# Side-chain preferences at a minibinder interface with a glyoxalase-family protein

The surface covered by the binder is a stretch of β-strands and their adjoining loops, rich in aromatic side chains and dotted with charged ones. It belongs to a glyoxalase/bleomycin resistance protein/dioxygenase from Bacteroidota, and the binder is a 68-residue miniprotein of four helices. All structures and binding outcomes here come from computational prediction rather than measurement.

Target sequence: MKAIDIIMLPVKDRQQAKKFYLKLGFQIVLEAKDPHGEDWIQMGFPGHSTTISLAGFQGLICETEDIEKEIKQLKIDGIEVGKIDDTPWGRFAWLKDLDGNSVCLRQIVEKDFNTVF

Starting binder sequence: DRAERVKEIAKELSEELDPEQAEMLLAAFLKALYKGTNSFGKALAEDITDDDLDEIREIFINRIEKNQ

Structure prediction before any mutation:
């Protein structure tokens, strides 16, 4: 695995947590309002790609350069991994750690979406 | 239409994903859109409307029942 891309961080109040992490020196990477009134907030630091996403649960999205190779090795090591879901914004595979926390493998792809999707 | 293709994919995947997986996929999508981390994200950001984005988020969230 290459990096942690996104950390889903469990919080009770996304706006209050945003204020707290601003005081720690985090910067807003994106902020969007969902149709039901909850805000989508990711925060991080300039020059670093890792972000926290203020959520209701704990999870990790980890970047891999070769998702198929990574899954093969994980299965050899006895780790259950879901199927690969292909999207225009990446290839994703899903697993749980020993405590039930969500872990996602993400491979970023550059494809001509006009011909594939 | 890129936004319509995203809506189709969101509908298909949200039927297969559990609520946490769906939220994580949406988080990755938003980051790709807002940071332009690949060519699709950059292209979509030029064309997508706020209404399209709201609909995409709603597809993921409405297929994810909140814990009751």
């Amino acid at each position: 695995m290459k990096a942690i891309d996104i950390i889903m961080l469990p919080v009770k109040d996304r706006q209050q947590a945003k204020k707290f992490y601003l005081k720690l020196g985090f910067q807003i990477v994106l902020e969007a309002k969902d149709p039901h009134g909850e805000d989508w907030i990711q925060m991080g630091f300039p020059g670093h790609s890792t972000t926290i996403s203020l959520a209701g649960f704990q999870g990790l999205i980890c970047e891999t350069e070769d998702i198929e190779k990574e899954i093969k090795q994980l299965k050899i090591d006895g780790i259950e991994v879901g199927k690969i879901d292909d999207t225009p914004w990446g290839r994703f595979a899903w697993l749980k750690d020993l405590d039930g926390n969500s872990v996602c493998l993400r491979q970023i792809v550059e494809k001509d979406f006009n011909t594939v999707f | 239409d890129r936004a319509e293709r995203v809506k189709e994919i969101a509908k298909e995947l949200s039927e297969e994903l559990d609520p946490e997986q769906a939220e994580m996929l949406l988080a990755a999508f938003l980051k790709a859109l807002y940071k332009g981390t690949n060519s699709f994200g950059k292209a979509l950001a030029e064309d997508i409307t706020d209404d399209d984005l709201d609909e995409i988020r709603e597809i993921f969230i409405n297929r994810i029942e909140k814990n009751q």

Every mutation is in the binder. Each variant is built from, and compared with, the parent sequence, meaning the best design so far.

## 1. Positions 23 and 57

What p.Glu23Tyr and p.Arg57Met do together is boost predicted binding. In helix 2, Tyr23 gives up the glutamate's salt bridge to target Arg14, keeps its packing on target Met8, Trp40 and Phe57, and adds contact with Ala55 and a hydrogen bond to Ser53. In helix 4, Met57 trades a hydrogen bond to the target's Lys33 backbone for packing on Asp34 and Pro35. Added nonpolar contact may help, though neither mutation is isolated. Both enter the parent sequence.

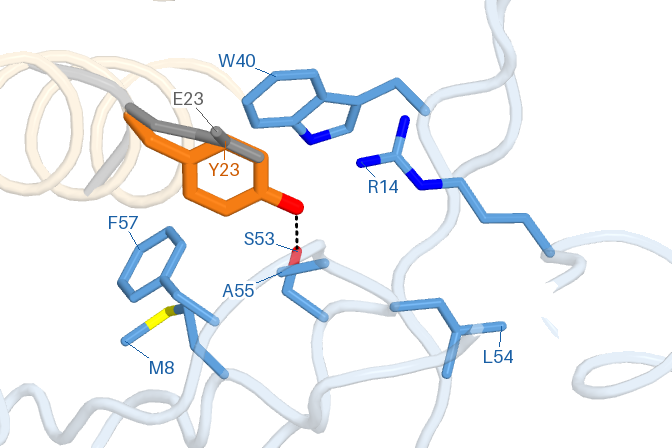
p.Glu23Tyr near target Arg14, Trp40, Ser53 and Phe57, with the old side chain gray, the new one orange and target residues blue. These views use one predicted model apiece and draw its polar contacts as dashes; a bond that most other predictions lack is treated as absent in the text.

## 2. Positions 25, 41 and 62

Combining p.Leu25Met, p.Gly41Met and p.Asn62Asp gives a binder predicted to be tighter than the parent sequence. Met25 stays against target Trp89 and Phe92 but loses the leucine's Trp94 contact and backbone hydrogen bond to Trp89. In helix 3, Met41 reaches target Trp89, where glycine made no lasting contact. Asp62 loses a marginal contact with target His36. Covering the tryptophan with a flexible, nonpolar side chain is a plausible source of the gain. All three are retained.

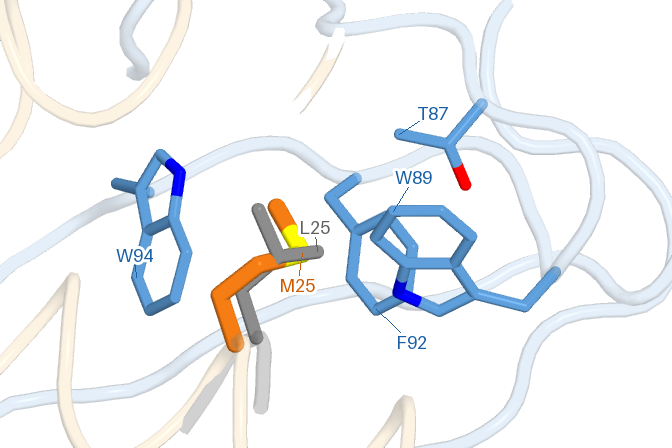
p.Leu25Met near target Thr87, Trp89, Phe92 and Trp94.

## 3. Positions 37 and 42

With p.Thr37Gln and p.Lys42Arg installed, the design is expected to be a superior binder. In the loop after helix 2, threonine only grazes target Arg106 and Ile108, whereas the longer Gln37 hydrogen-bonds to the former and packs against the latter. Arg42 merely brushes target Glu110, previously out of reach. The glutamine seems the likelier contributor, and both mutations join the parent sequence.

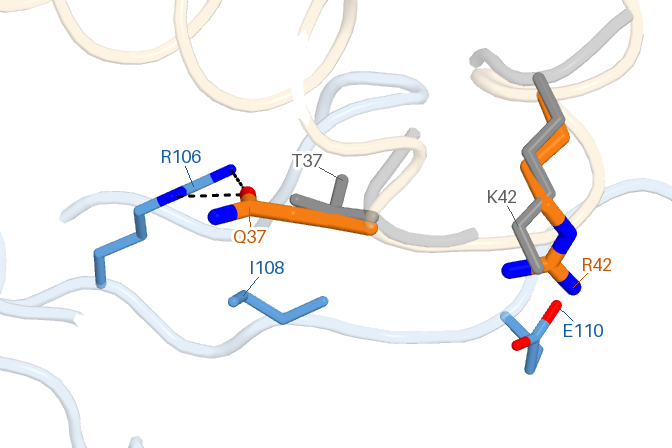
p.Thr37Gln and p.Lys42Arg near target Arg106, Ile108 and Glu110.

## 4. Positions 12 and 65

The modelled grip of the p.Glu12Arg, p.Glu65Lys variant is no tighter or looser than before. Arg12, in helix 1, gains only faint contact with target Asp86. Lys65, in helix 4, removes a like-charge pairing with target Asp34 but forfeits the hydrogen bond to His36, effects that may cancel. Neither mutation is kept.

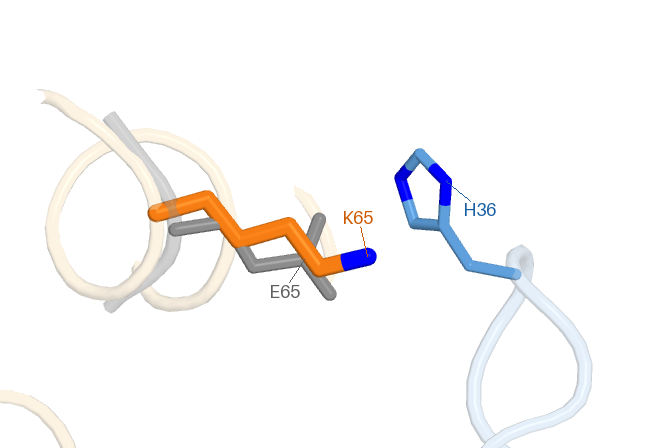
p.Glu65Lys near target His36.

## 5. Positions 5 and 54

Introducing p.Arg5Glu and p.Asp54Gln is predicted to leave the binder equally potent. Glu5 forms a salt bridge with target Lys111, where arginine had no stable partner. Gln54 firms up a slight contact with target Pro35 and hydrogen-bonds to the Lys33 backbone. Binder Glu58 meanwhile loses target His36, possibly offsetting these additions. The parent sequence stands.

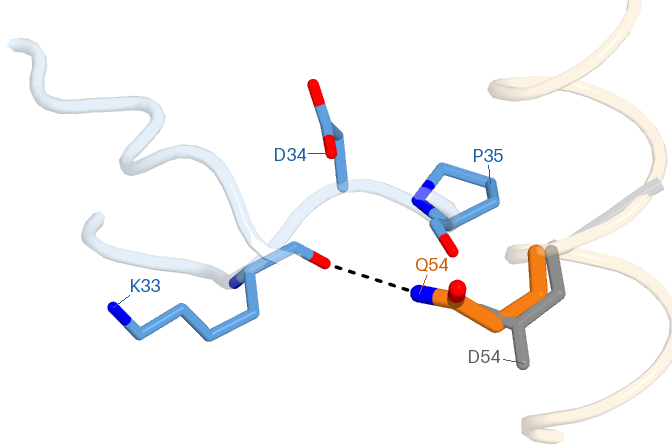
p.Asp54Gln near target Lys33, Asp34 and Pro35.

## 6. Positions 58 and 65

In the prediction, p.Glu58Lys and p.Glu65Lys leave binding as it was. Both helix 4 glutamates surrender hydrogen bonds to target His36. Lys58 still rests on target Pro35, while Lys65 packs against His36 and forms a salt bridge with Glu38. This acidic edge apparently accepts either charge, and the pair is not adopted.

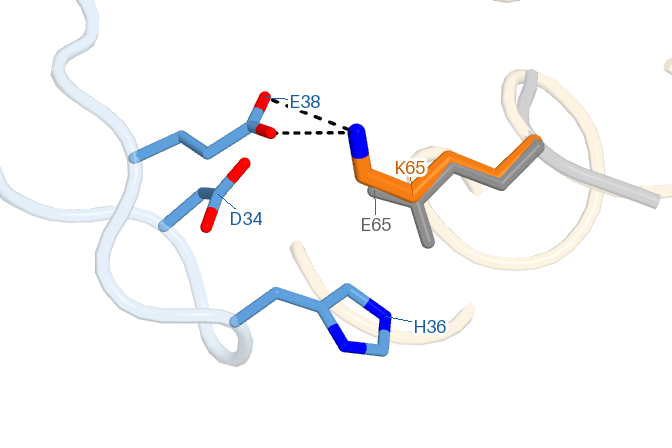
p.Glu65Lys near target Asp34, His36 and Glu38.

## 7. Positions 17 and 23

For p.Leu17Phe with p.Tyr23Asp, computed binding is on par with the parent sequence. Phe17 meets target Trp94, as leucine did. The short Asp23 keeps target Trp40 and Phe57 but loses Met8, Ala55 and the hydrogen bonds to Ser53 and the Leu54 backbone. Binder Ala27 now contacts target Met8, perhaps compensating. The tyrosine appears dispensable, although the parent sequence is unchanged.

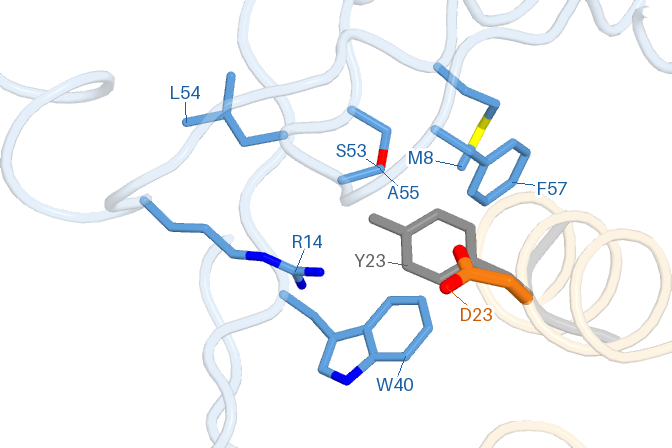
p.Tyr23Asp near target Met8, Trp40, Ser53 and Phe57.

## 8. Positions 2, 54 and 58

With p.Arg2Pro, p.Asp54Gln and p.Glu58Lys in place, an equivalent binder is predicted. Unlike the arginine, Pro2 engages target Phe113 and Phe117. Gln54 again reaches target Pro35 and the Lys33 backbone, while Lys58 keeps Pro35 and drops His36. Contacts with the target's tail may be too peripheral to matter, and none of these mutations is retained.

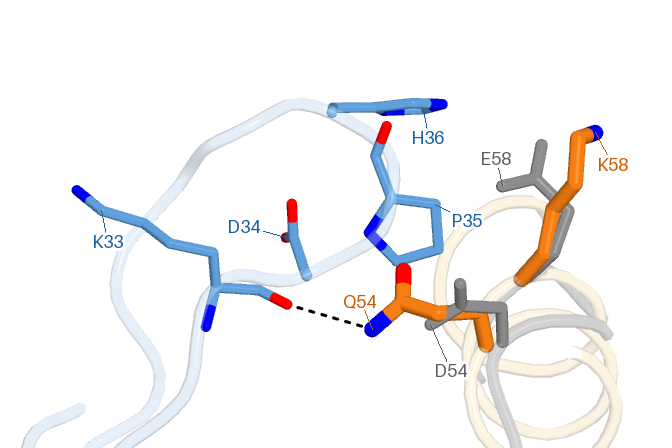
p.Glu58Lys and p.Asp54Gln near target Lys33, Pro35 and His36.

## 9. Positions 9 and 28

The p.Ile9Asn, p.Ala28Lys variant's predicted grip is far looser than before. Alanine fits against target Phe92 and Arg106. Lys28 leaves Phe92 and forms salt bridges with target Asp5 and Glu63, but places its positive charge near Arg106. Polar Asn9 keeps target Pro88 and exchanges Thr87 for Phe117. Binder Leu13, Glu16 and Leu17 also lose their partners, suggesting that helix 1 shifts. Crowding at position 28, lost hydrophobicity at position 9, or both could be responsible. The variant is discarded.

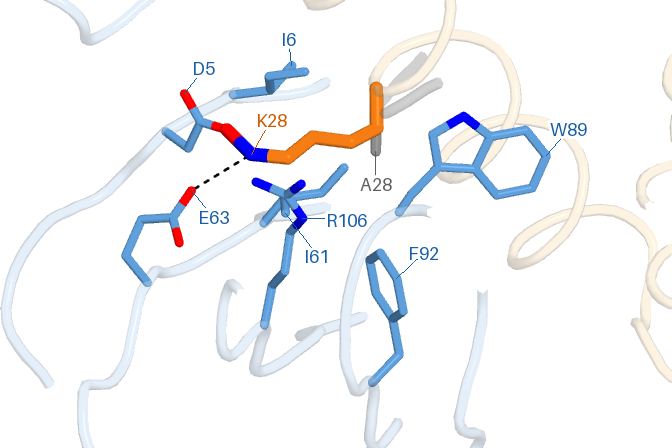
p.Ala28Lys near target Asp5, Glu63, Phe92 and Arg106.

## 10. Positions 39 and 58

Together, p.Ser39Asp and p.Glu58Leu are expected to leave binding potency unchanged. Asp39, in helix 3, preserves the backbone hydrogen bond to target Glu110 but replaces the side-chain bond with a like-charge pairing. Leu58 covers target Pro35 and His36 without the glutamate's hydrogen bond. Both lost bonds seem expendable, and the parent sequence stays.

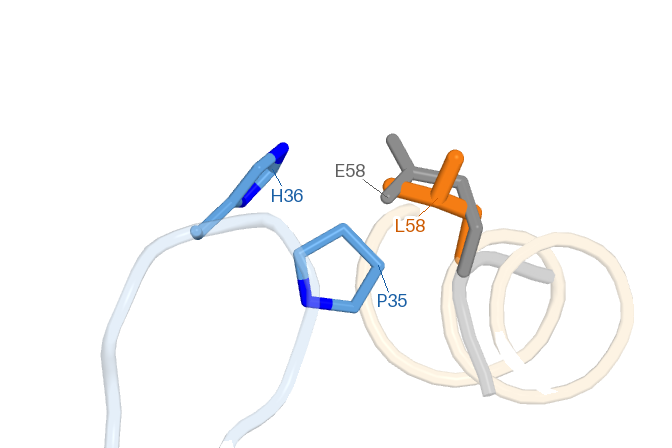
p.Glu58Leu near target Pro35 and His36.

## 11. Positions 35 and 38

What p.Lys35Arg and p.Asn38Arg do to predicted binding is essentially nothing. Arg35 sits more firmly on target Val29. In the loop, Arg38 keeps the asparagine's hydrogen bond to the target's Pro88 backbone, switches another from Val109 to Ile108, and spreads over Trp89 and Gly90. The contacts do not explain why this broader footprint brings no benefit. Neither mutation is carried forward.

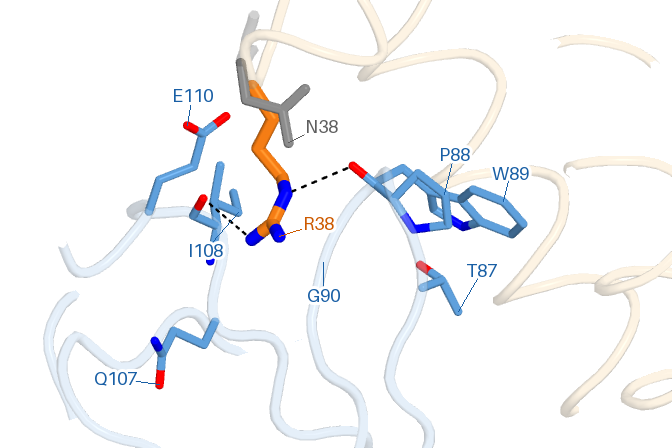
p.Asn38Arg near target Pro88, Trp89, Ile108 and Glu110.

## 12. Positions 25 and 30

The p.Met25Ile, p.Leu30Met variant is modelled as binding on par with the parent sequence. Ile25 keeps target Trp89 and Phe92, swaps Thr87 for Trp94, and regains a backbone hydrogen bond to Trp89. Met30 holds target Leu30 but releases Trp40. Both positions remain hydrophobic, which probably explains the tolerance. The parent sequence is kept.

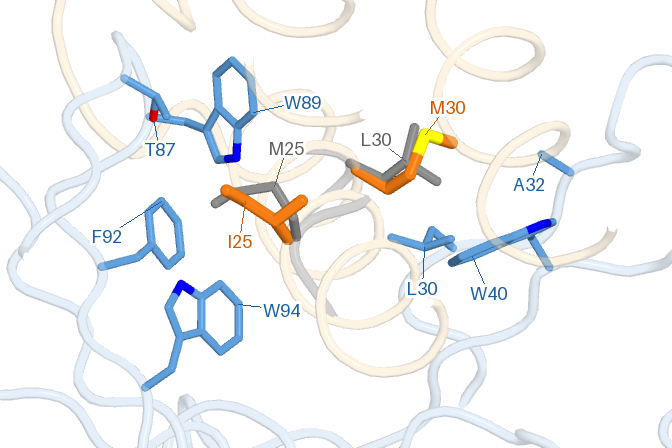
p.Met25Ile and p.Leu30Met near target Leu30, Trp40, Trp89 and Phe92.

## 13. Positions 23 and 34

Carrying p.Tyr23Glu and p.Tyr34Val, the design is predicted to be an equivalent binder. Glu23 loses the tyrosine's hydrogen bonds but restores the salt bridge to target Arg14 and still contacts Trp40 and Phe57. Val34 meets target Leu30 as the larger ring did. This reversion cautions against crediting the first variant's gain to Tyr23 alone. Neither mutation is adopted.

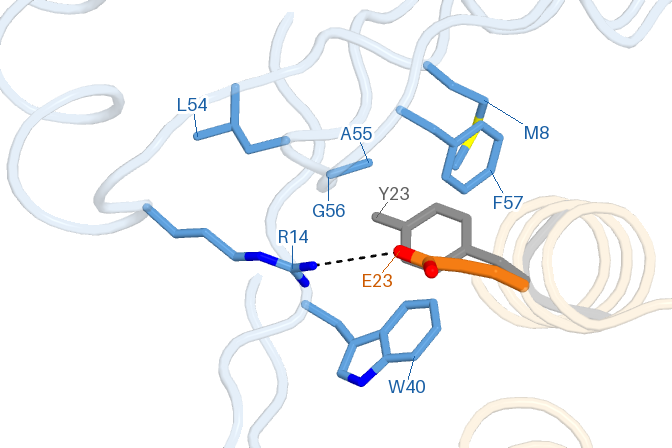
p.Tyr23Glu near target Arg14, Trp40 and Phe57.

## 14. Positions 31, 37 and 57

The combination of p.Lys31Glu, p.Gln37Leu and p.Met57His is predicted to render the binder less potent. Lys31, in helix 2, forms a salt bridge with target Asp5 and hydrogen-bonds to Thr51 and the Asp5 and Ser49 backbones. Glu31 abandons this network for a salt bridge to target Arg106. Leu37 keeps target Ile108 but cannot hydrogen-bond to Arg106, and His57 adds target Trp40 to the methionine's contacts. The charge reversal is the leading suspect, though it is not tested alone. The variant is set aside.

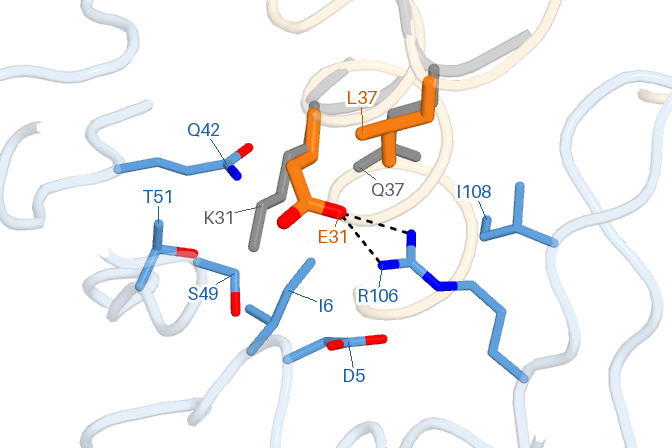
p.Lys31Glu and p.Gln37Leu near target Asp5, Thr51, Arg106 and Ile108.

## 15. Positions 25, 58 and 61

The computed grip of the p.Met25Gln, p.Glu58Lys, p.Ile61Val variant matches that of the parent sequence. Gln25 replaces packing on target Thr87 and Trp89 with a hydrogen bond to Trp89 and contact with Trp94, while keeping Phe92. Lys58 loses target His36 and scarcely reaches Pro35, and the shorter Val61 loses target Trp40. Position 25 thus seems to accept a polar group that finds a partner. None is kept.

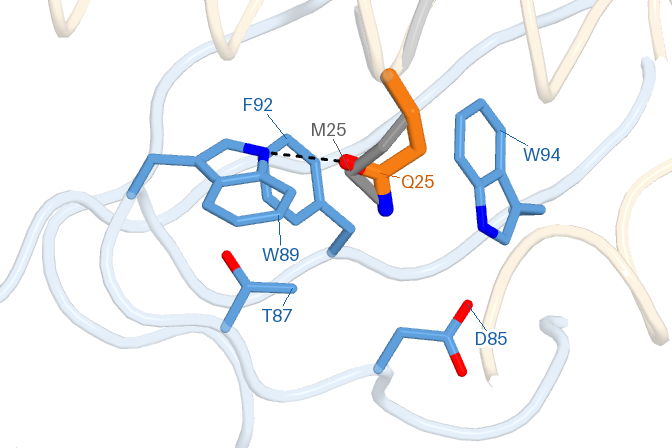
p.Met25Gln near target Thr87, Trp89, Phe92 and Trp94.

## 16. Positions 38 and 65

Pairing p.Asn38Arg with p.Glu65His leaves predicted binding where it was. Arg38 again extends across the target's Pro88 loop and Ile108. His65 removes the negative charge near target Asp34 but gives up the His36 hydrogen bond, only skimming both residues. Extra bulk at position 38 again brings no evident reward, and the parent sequence stands.

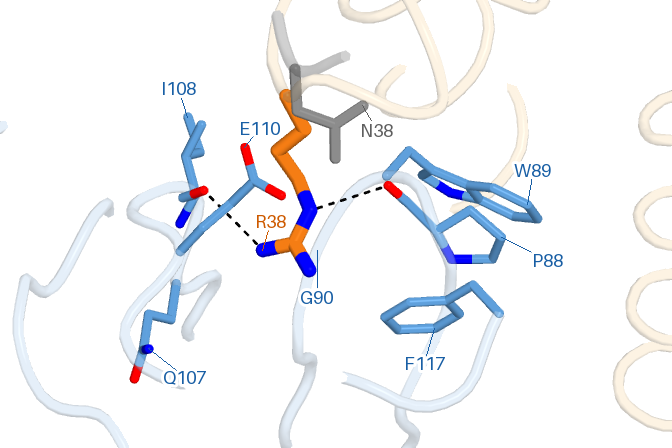
p.Asn38Arg near target Pro88, Trp89, Gly90 and Ile108.

## 17. Positions 20 and 35

For p.Glu20Ile with p.Lys35Glu, the prediction is binding on par with the parent sequence. At opposite ends of helix 2, Ile20 keeps target Phe57 but loses the hydrogen bond to Ser102, while Glu35 makes fuller contact with target Val29 than lysine did. Neither position appears to demand a particular charge, and neither mutation is retained.

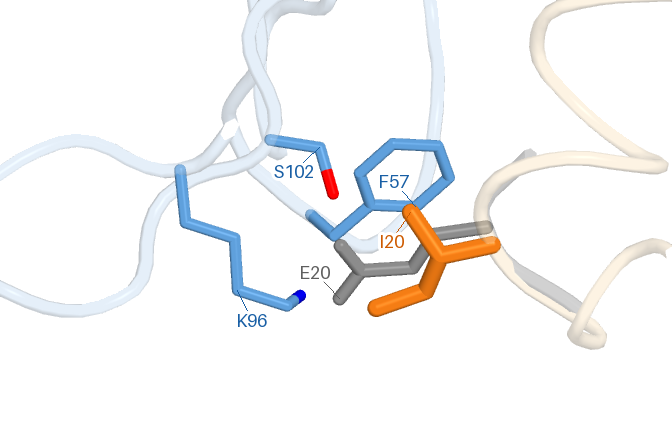
p.Glu20Ile near target Phe57, Lys96 and Ser102.

## The resulting design and the target's preferences

The best design is variant 3, which carries p.Glu23Tyr, p.Leu25Met, p.Thr37Gln, p.Gly41Met, p.Lys42Arg, p.Arg57Met and p.Asn62Asp. It is predicted to bind far better than the starting design, and its interface is modelled with confidence.

Final binder sequence: DRAERVKEIAKELSEELDPEQAYMMLAAFLKALYKGQNSFMRALAEDITDDDLDEIMEIFIDRIEKNQ

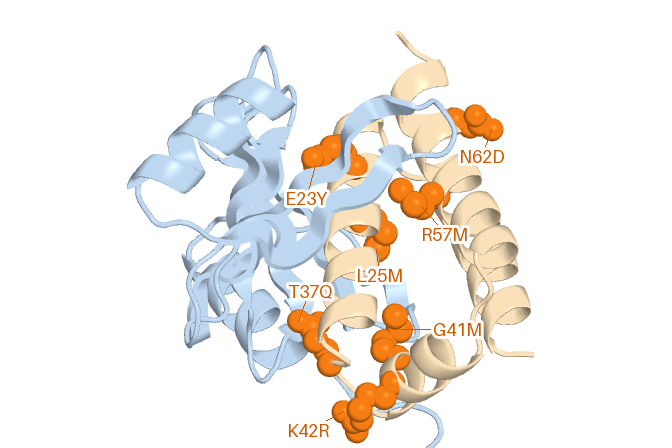
The final complex, with the target pale blue, the binder pale orange and side chains that differ from the start as orange spheres.

The predictions favor an interface centered on helix 2. Binder Met24, never varied, lies among target Met8, Phe57, Ile61 and Trp94, while binder Val6, Met25, Phe29 and Met41 gather around target Trp89. The favored arrangement also has a small residue at position 28 against target Phe92, a hydrophobic one at 9 against Thr87 and Pro88, and lysine at 31 facing Asp5 and Thr51. Glutamine at 37, beside target Arg106, and methionine at 57, on Pro35, accompany predicted gains, although all these assignments rest on combined mutations.

Other positions are more permissive: 23 accepts tyrosine or an acidic residue, 25 accepts methionine, isoleucine or glutamine, and changes at 35, 38, 54, 58 and 65 bring no clear predicted benefit. The predictions chiefly argue against a long cation at 28 together with a polar residue at 9, and against reversing the charge at 31 while removing the hydrogen bond at 37. In both cases, new salt bridges fail to make up for what is lost.